Scientist: The target is an Lrp/AsnC family transcriptional regulator from Pseudomonadota: MDKIDARILSELQSDGRITWSKLAERIFLSASACQRRVESLVAQGVIRNFTVNLDEAALGHNVTAFVAVSVDRQNTASAEEFRRWVRGHPRVQACHTLTGTVDFMLQVVAADLGSLGSFLEAELLNLPAVKDVSTSIVLNEVKARHTMVADGW

The starting minibinder is: MSERYRKVRYSDVFDLLEELMKEGNIEFATIRARKLKENVLEVEAEFITTDGTVRYFSFIVERR

Predicted starting complex, target first:
Amino acid sequence: MDKIDARILSELQSDGRITWSKLAERIFLSASACQRRVESLVAQGVIRNFTVNLDEAALGHNVTAFVAVSVDRQNTASAEEFRRWVRGHPRVQACHTLTGTVDFMLQVVAADLGSLGSFLEAELLNLPAVKDVSTSIVLNEVKARHTMVADGW
Amino acid sequence: MSERYRKVRYSDVFDLLEELMKEGNIEFATIRARKLKENVLEVEAEFITTDGTVRYFSFIVERR
């Protein structure tokens, strides 16, 4: 990846719908050269996909929570069931395994706190592997996660 | 009201938090549930308001 690719990545992160001609103007390449470079970045896996960012509140998801989960590691079947459930659940926006005393950190959305509590009680806590659930409510989103530095400072 | 007694539920803690947050005065809130048995939860919650007041809850609830 060279300096030209880094600039392309910066432009795409600002405007994923930028046209090839507009990108070419900004990068000082032909439109076809820009297209080939972007296609190469996709093929290499540097660009994972093209998606959209949505406003959760506009979709009725007015609460975001981080839910720390500890599981029973001795029951491997139940632990795998937990992972499958997480992967398939539309209210779980992200799930990471962590070092330390907590096994998983989930990012969850819900319409309100009442529905969040019902979801945690009726679904998450009923999973056999789950031992401990600690919930923290997002008060403010100080910075969204959707841009990465691709060039040097 | 003689029929107002009911078990405190895990979800009731979230309803209380929602009530407090409508007043715009929560600075810190955590709600923890630990499964002691299949149908028994130990619930802990800590809410800190912007004036520094701490509310702490700890109880056992049976879900069946």

Where do they meet?

Colleague: Every verdict on binding here rests on computed structures and scores, with no experiment behind it. The site spans target Asp112 to Leu139, while binder positions run from 1 to 64. The binder's helix lies against the target helix carrying Leu113, Gly117 and Leu120, and its first strand pairs with the target's Lys131 to Thr135. Each variant is compared with the current lead, initially the starting design.

Scientist: What happens with I26F, I31Y, R32N and K35W?

Colleague: Predicted binding is greatly reduced. In the current lead, Arg32 forms a salt bridge with Asp132, and Lys35 hydrogen-bonds to the backbone of Leu125, Leu127 and Val130. Asparagine lacks the charge, and tryptophan probably cannot replace lysine's bonds. No reliable complex emerges, so the cause stays uncertain.

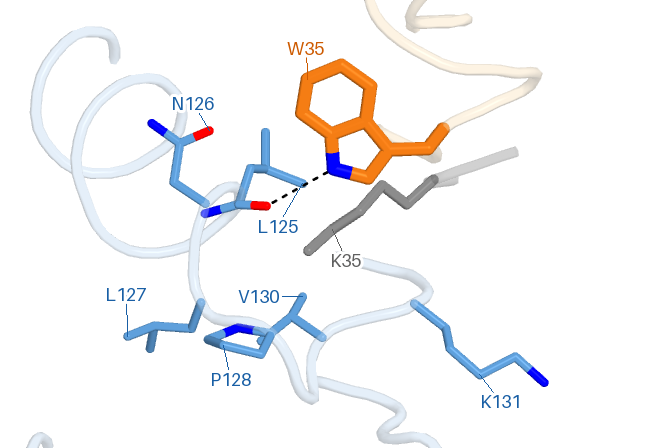
K35W near target Leu125, Leu127 and Val130, with the old side chain gray, the new one orange and target residues blue. In every panel, a dashed line is a polar contact in that particular model; only those that persist from model to model count as bonds in the text.

Scientist: And Y10L with E27A?

Colleague: That scores far below the current lead. Tyr10, on the helix, rests against Leu120, Glu121 and Leu125, whereas leucine reaches only Glu121. Position 27 grazes Leu139 either way, so lost hydrophobic coverage at 10 is the likelier cause.

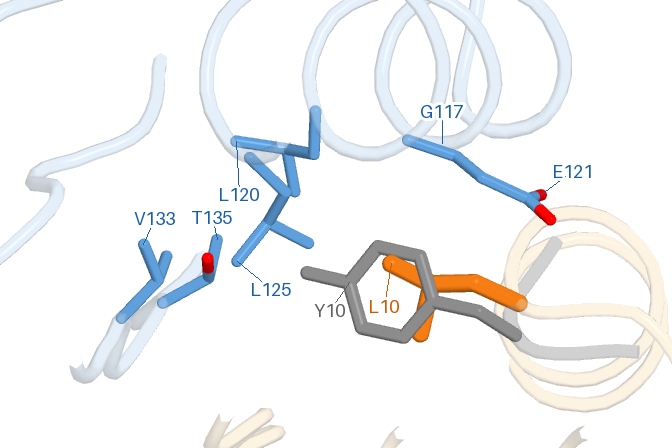
Y10L near target Leu120, Glu121 and Leu125.

Scientist: What about M21I, R32V, A33N and R63K?

Colleague: They are computed to be very unfavorable, with no dependable placement of the binder. Strand residue Ala33 normally sits against Leu125 while pairing with the Val133 backbone. Polar asparagine may suit that spot poorly, and valine at 32 cannot form the salt bridge.

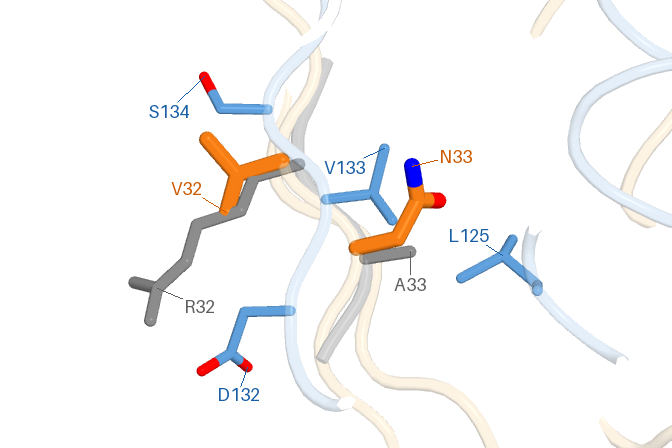
A33N and R32V near target Leu125, Asp132, Val133 and Ser134.

Scientist: How do Y10Q and F14I fare?

Colleague: The pair is far inferior by the score. Phe14 ordinarily spreads across Leu113, Leu116, Gly117, Leu120 and Thr135. Removing both aromatic rings plausibly strips the helix of its main packing, though the model is too uncertain to show new contacts.

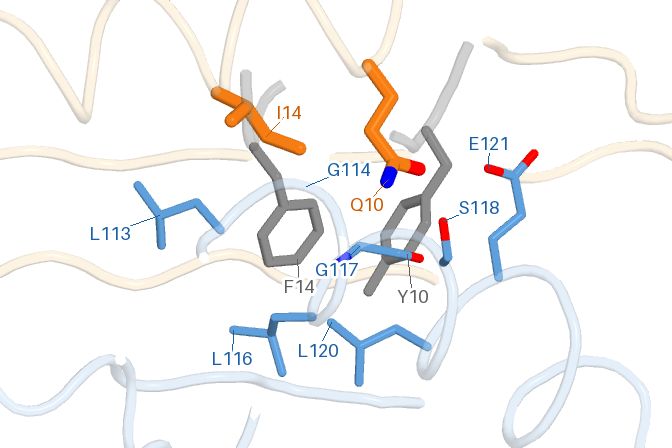
F14I and Y10Q near target Leu113, Gly117, Leu120 and Glu121.

Scientist: Take K7P, R32K, R55Y and R63L.

Colleague: Predicted binding is essentially unchanged, so the current lead stays. Loop residue 63 trades hydrogen bonds with Glu121 and Asn126 for packing against both and Leu125, and Ser11 gains a bond to Glu121. Lys32 loses the salt bridge, so gains and losses may cancel. Positions 7 and 55 make no lasting contact.

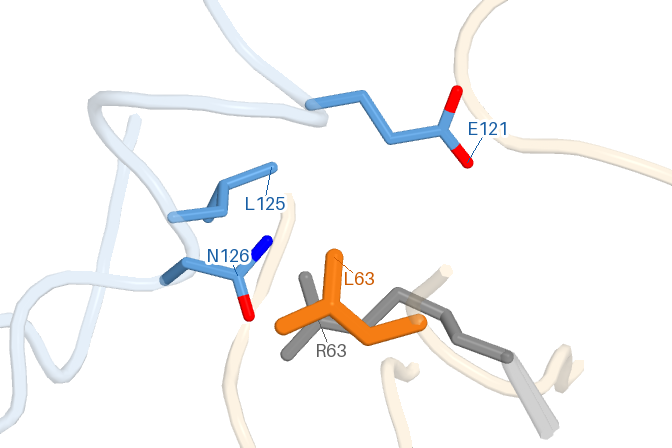
R63L near target Glu121, Leu125 and Asn126.

Scientist: What do R9S, F14I, E18D and I26L do?

Colleague: They are predicted to be severely damaging. Ile14 keeps Leu113 and Gly117 but misses Leu116, Leu120 and Thr135, suggesting it cannot fill the ring's space. Asp18 still touches Leu113, and loop positions 9 and 26 contribute little contact before or after.

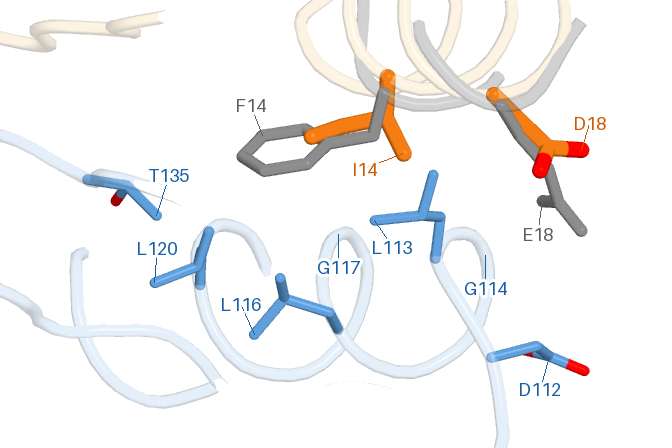
F14I and E18D near target Asp112, Leu113, Leu116 and Leu120.

Scientist: Consider E27V, I31Q, R32E and A33V.

Colleague: This variant scores well below the current lead. The strand pairing survives, but Glu32 puts a negative charge where arginine paired with Asp132. Phe14 also loses Thr135 and Leu41 loses Leu125, perhaps because the bulkier Val33 shifts the fit.

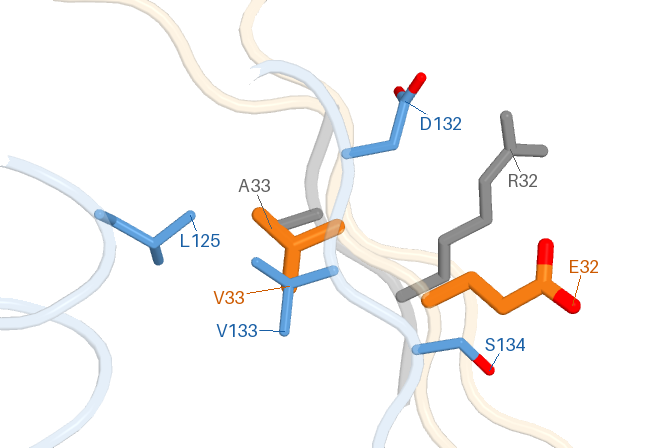
A33V and R32E near target Leu125, Asp132, Val133 and Ser134.

Scientist: And F14W with E18Q?

Colleague: They are predicted to be tolerated, without displacing the current lead. Tryptophan keeps phenylalanine's contacts and adds Ile137, consistent with room for a large aromatic. Gln18 removes a negative charge near Asp112 and bonds to the Leu113 backbone, yet there is no net gain.

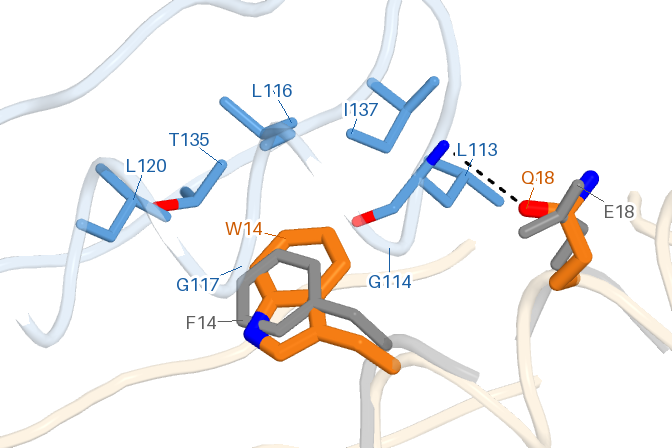
F14W and E18Q near target Leu113, Leu120, Thr135 and Ile137.

Scientist: What comes of E27G, I31V, K35L and L41I?

Colleague: Predicted binding is sharply reduced. Leu35 retains backbone pairing with Lys131 but has no amino group to offer the carbonyls of Leu125, Leu127 and Val130. Ile41, on the second strand, pulls back from Leu125, and glycine may loosen the first strand.

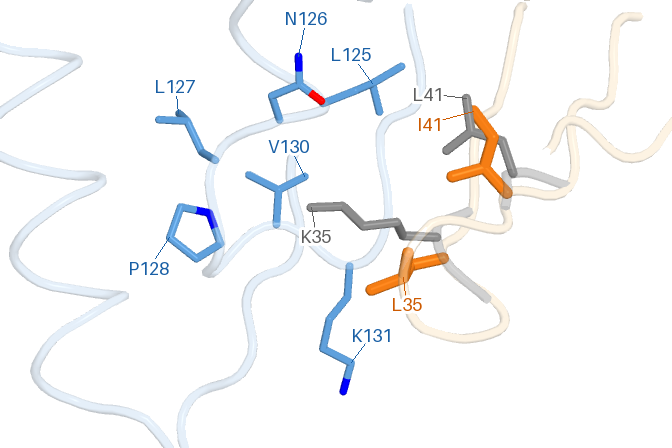
K35L and L41I near target Leu125, Leu127, Val130 and Lys131.

Scientist: How about T30E and R63L?

Colleague: The pair is computed to be favorable and becomes the current lead. Threonine barely reached the target strand, while the longer Glu30 hydrogen-bonds to Ser134. Leu63 lies against Glu121, Leu125 and Asn126, and Ser11 bonds to Glu121, though Arg32's salt bridge disappears. R63L also appeared in a neutral variant, so Glu30 may matter, but neither is isolated.

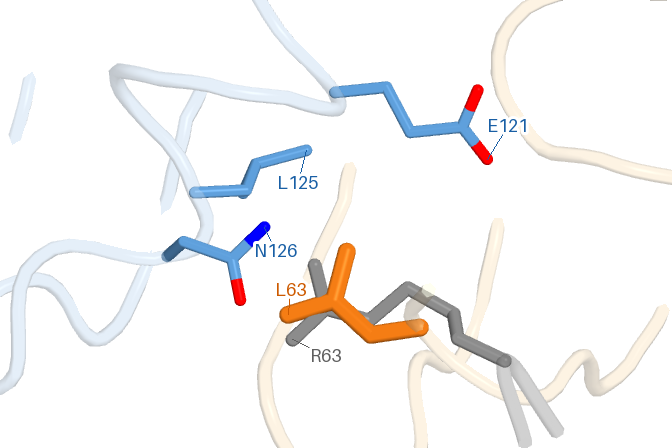
R63L near target Glu121, Leu125 and Asn126.

Scientist: What about S11Q, F14I, K35D and L41K?

Colleague: The combination is markedly inferior by the score. Gln11 loses serine's contacts with Gly117 and Glu121, and Ile14 again covers less surface. Asp35 cannot donate hydrogen bonds to backbone carbonyls. Lys41 reaches the backbone of Val130 and Lys131, but apparently cannot compensate.

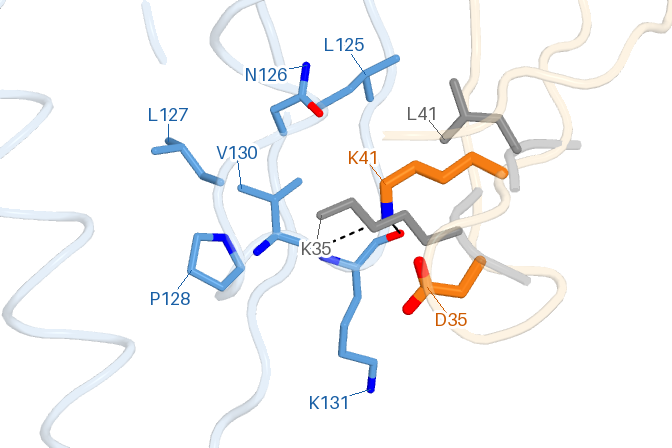
K35D and L41K near target Leu125, Val130 and Lys131.

Scientist: And R9Y, E27V, I31N and K35I?

Colleague: These are computed to be strongly unfavorable. Positions 9 and 27 remain marginal, and Asn31 preserves pairing with Thr135. The clearest loss is at 35, where isoleucine touches only Lys131, again suggesting that lysine's side-chain bonds matter.

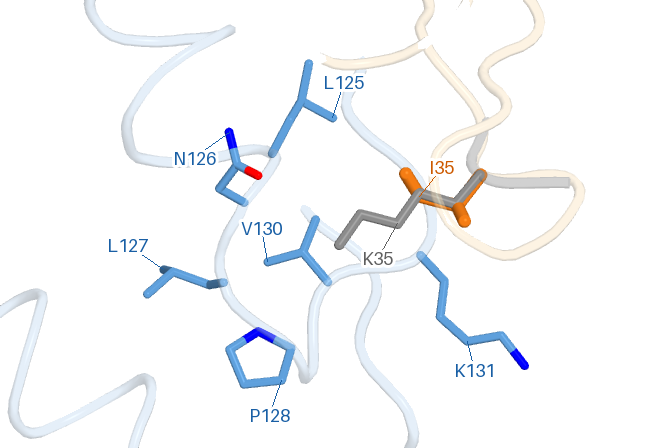
K35I near target Leu125, Leu127, Val130 and Lys131.

Scientist: How do D15L, I26M, N39R and R64Q compare?

Colleague: Predicted binding is improved, making this the current lead. On the helix, Leu15 settles against Gly114, which aspartate scarcely touched, and glycine's exposed surface plausibly suits a nonpolar neighbor. Terminal Gln64 gains a hydrogen bond to Asn126 through its backbone. Met26 only brushes Leu139 and Arg39 has no steady partner. The credit cannot be divided.

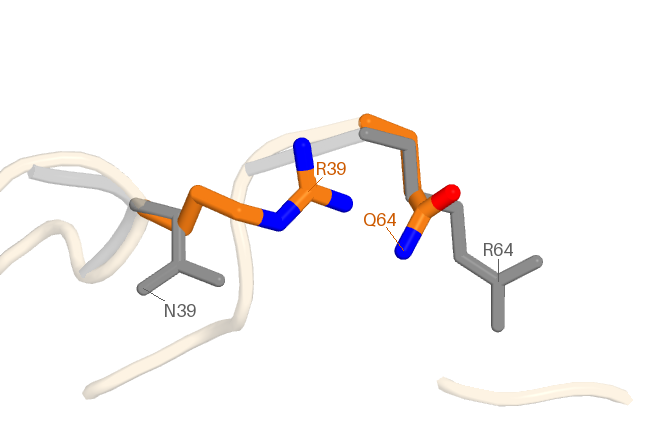
R64Q and N39R, with no target residue near enough to be drawn.

Scientist: What follows from I31S, R34Y, K35V and L63H?

Colleague: The variant scores far below the current lead. Tyr34 gains contact with Asp132 and Ser31 maintains strand pairing, but Val35 gives up lysine's side-chain bonds and His63 loses Asn126. The change at 35 fits the earlier pattern.

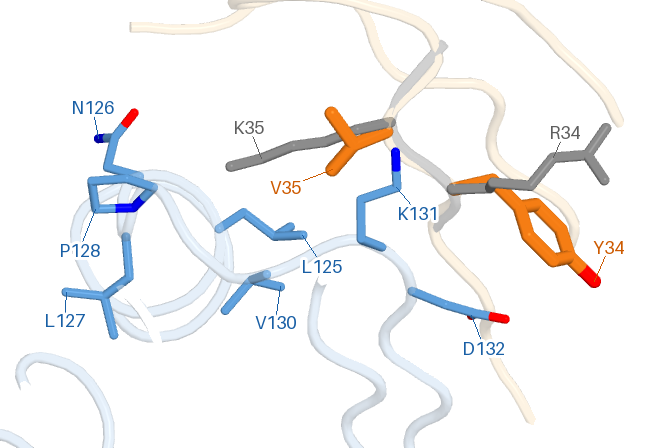
K35V and R34Y near target Leu125, Val130, Lys131 and Asp132.

Scientist: And S11A with S58R?

Colleague: Predicted binding holds level, and neither is kept. Ala11 fits against Gly117 and Glu121 and bonds to the latter through its backbone, so serine's hydroxyl seems dispensable. Position 58, on the third strand, stays clear of the target.

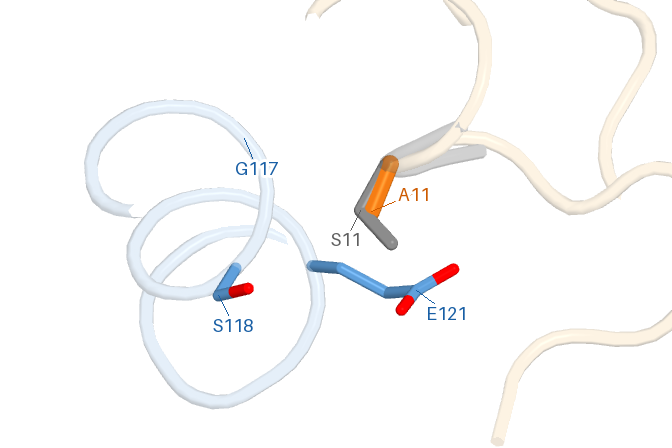
S11A near target Gly117, Ser118 and Glu121.

Scientist: What about E27A and E62P?

Colleague: They score about even with the current lead, which stands. Ala27 drops a faint contact with Leu139, Tyr10 loses its backbone bond to Glu121, and position 62 remains uninvolved. This supports blaming Y10L for the earlier loss alongside E27A.

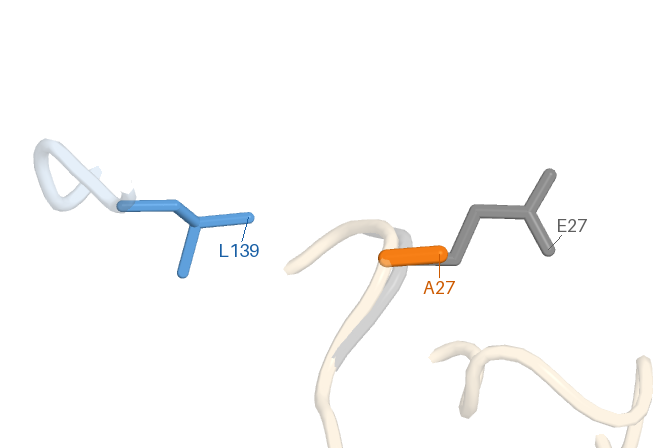
E27A near target Leu139.

Scientist: Take V40I and S58R.

Colleague: The pair is computed to be neutral and is not carried forward. Neither strand position engages the target before or after, which probably explains the indifference.

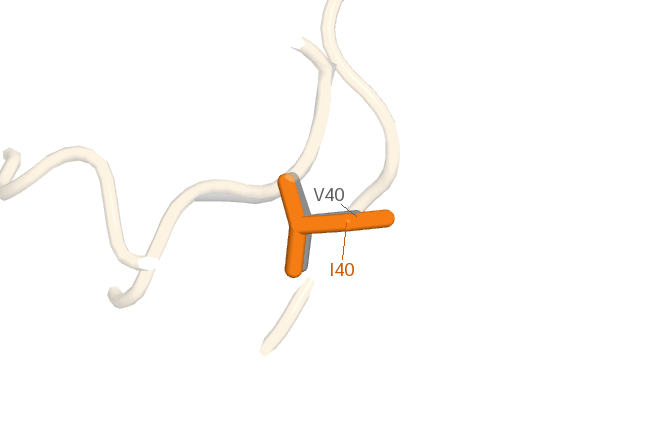
V40I, with no target residue near enough to be drawn.

Scientist: What happens with R9Y, F14L, L17H and I31V?

Colleague: They are predicted to be highly damaging, leaving no trustworthy binding arrangement. Arg9 forms a salt bridge with Glu121 in the current lead, which tyrosine cannot do. Leu14 lacks the ring, and His17 puts polarity where leucine met Leu113. Any of these could contribute.

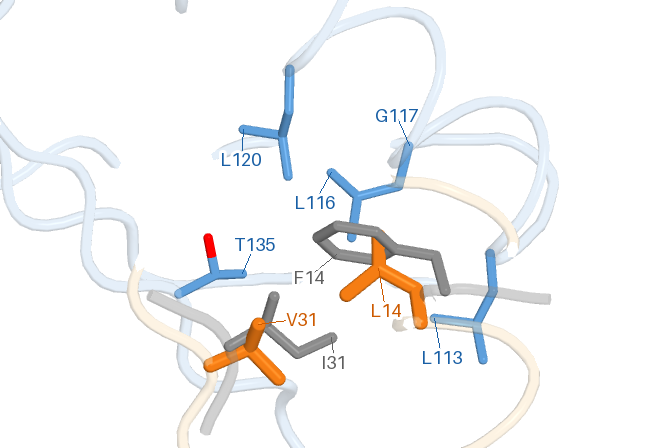
F14L and I31V near target Leu113, Leu116, Leu120 and Thr135.

Scientist: And S11A with E23R?

Colleague: Predicted binding is about unchanged, so the current lead remains. Alanine again nestles against Gly117 and Glu121, while helix position 23 has no stable target contact with either charge.

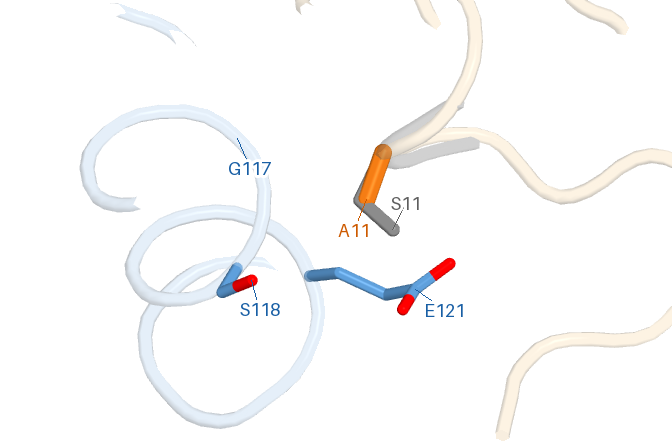
S11A near target Gly117, Ser118 and Glu121.

Scientist: Which design comes out best overall?

Colleague: The one carrying D15L, I26M, T30E, N39R, R63L and R64Q, which scores above the start and has a confidently predicted interface: MSERYRKVRYSDVFLLLEELMKEGNMEFAEIRARKLKERVLEVEAEFITTDGTVRYFSFIVELQ

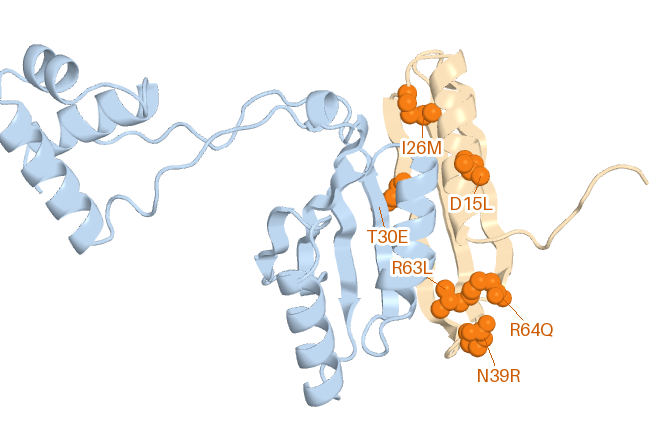
The final complex, with the target pale blue, the binder pale orange and side chains that differ from the start as orange spheres.

Scientist: So what does this target want from a binder?

Colleague: The predictions favor a helix with Tyr10 over target Leu120 and Leu125, a large aromatic at 14, serine or alanine at 11, and leucines at 15 and 17. Beside it, they favor a strand paired through positions 31, 33 and 35, with a small Ala33 and with Lys35 bonding to the target backbone. Glu30 toward Ser134, Leu41 and Leu63 against Leu125, and Gln64 by Asn126 complete the preferred interface.

They argue against aliphatic replacements at 10 or 14, replacing Lys35, and probably an acid at 32, though the salt bridge there appears expendable. Because substitutions always come in groups, these preferences are inferences, best supported by the repeated patterns at 14 and 35.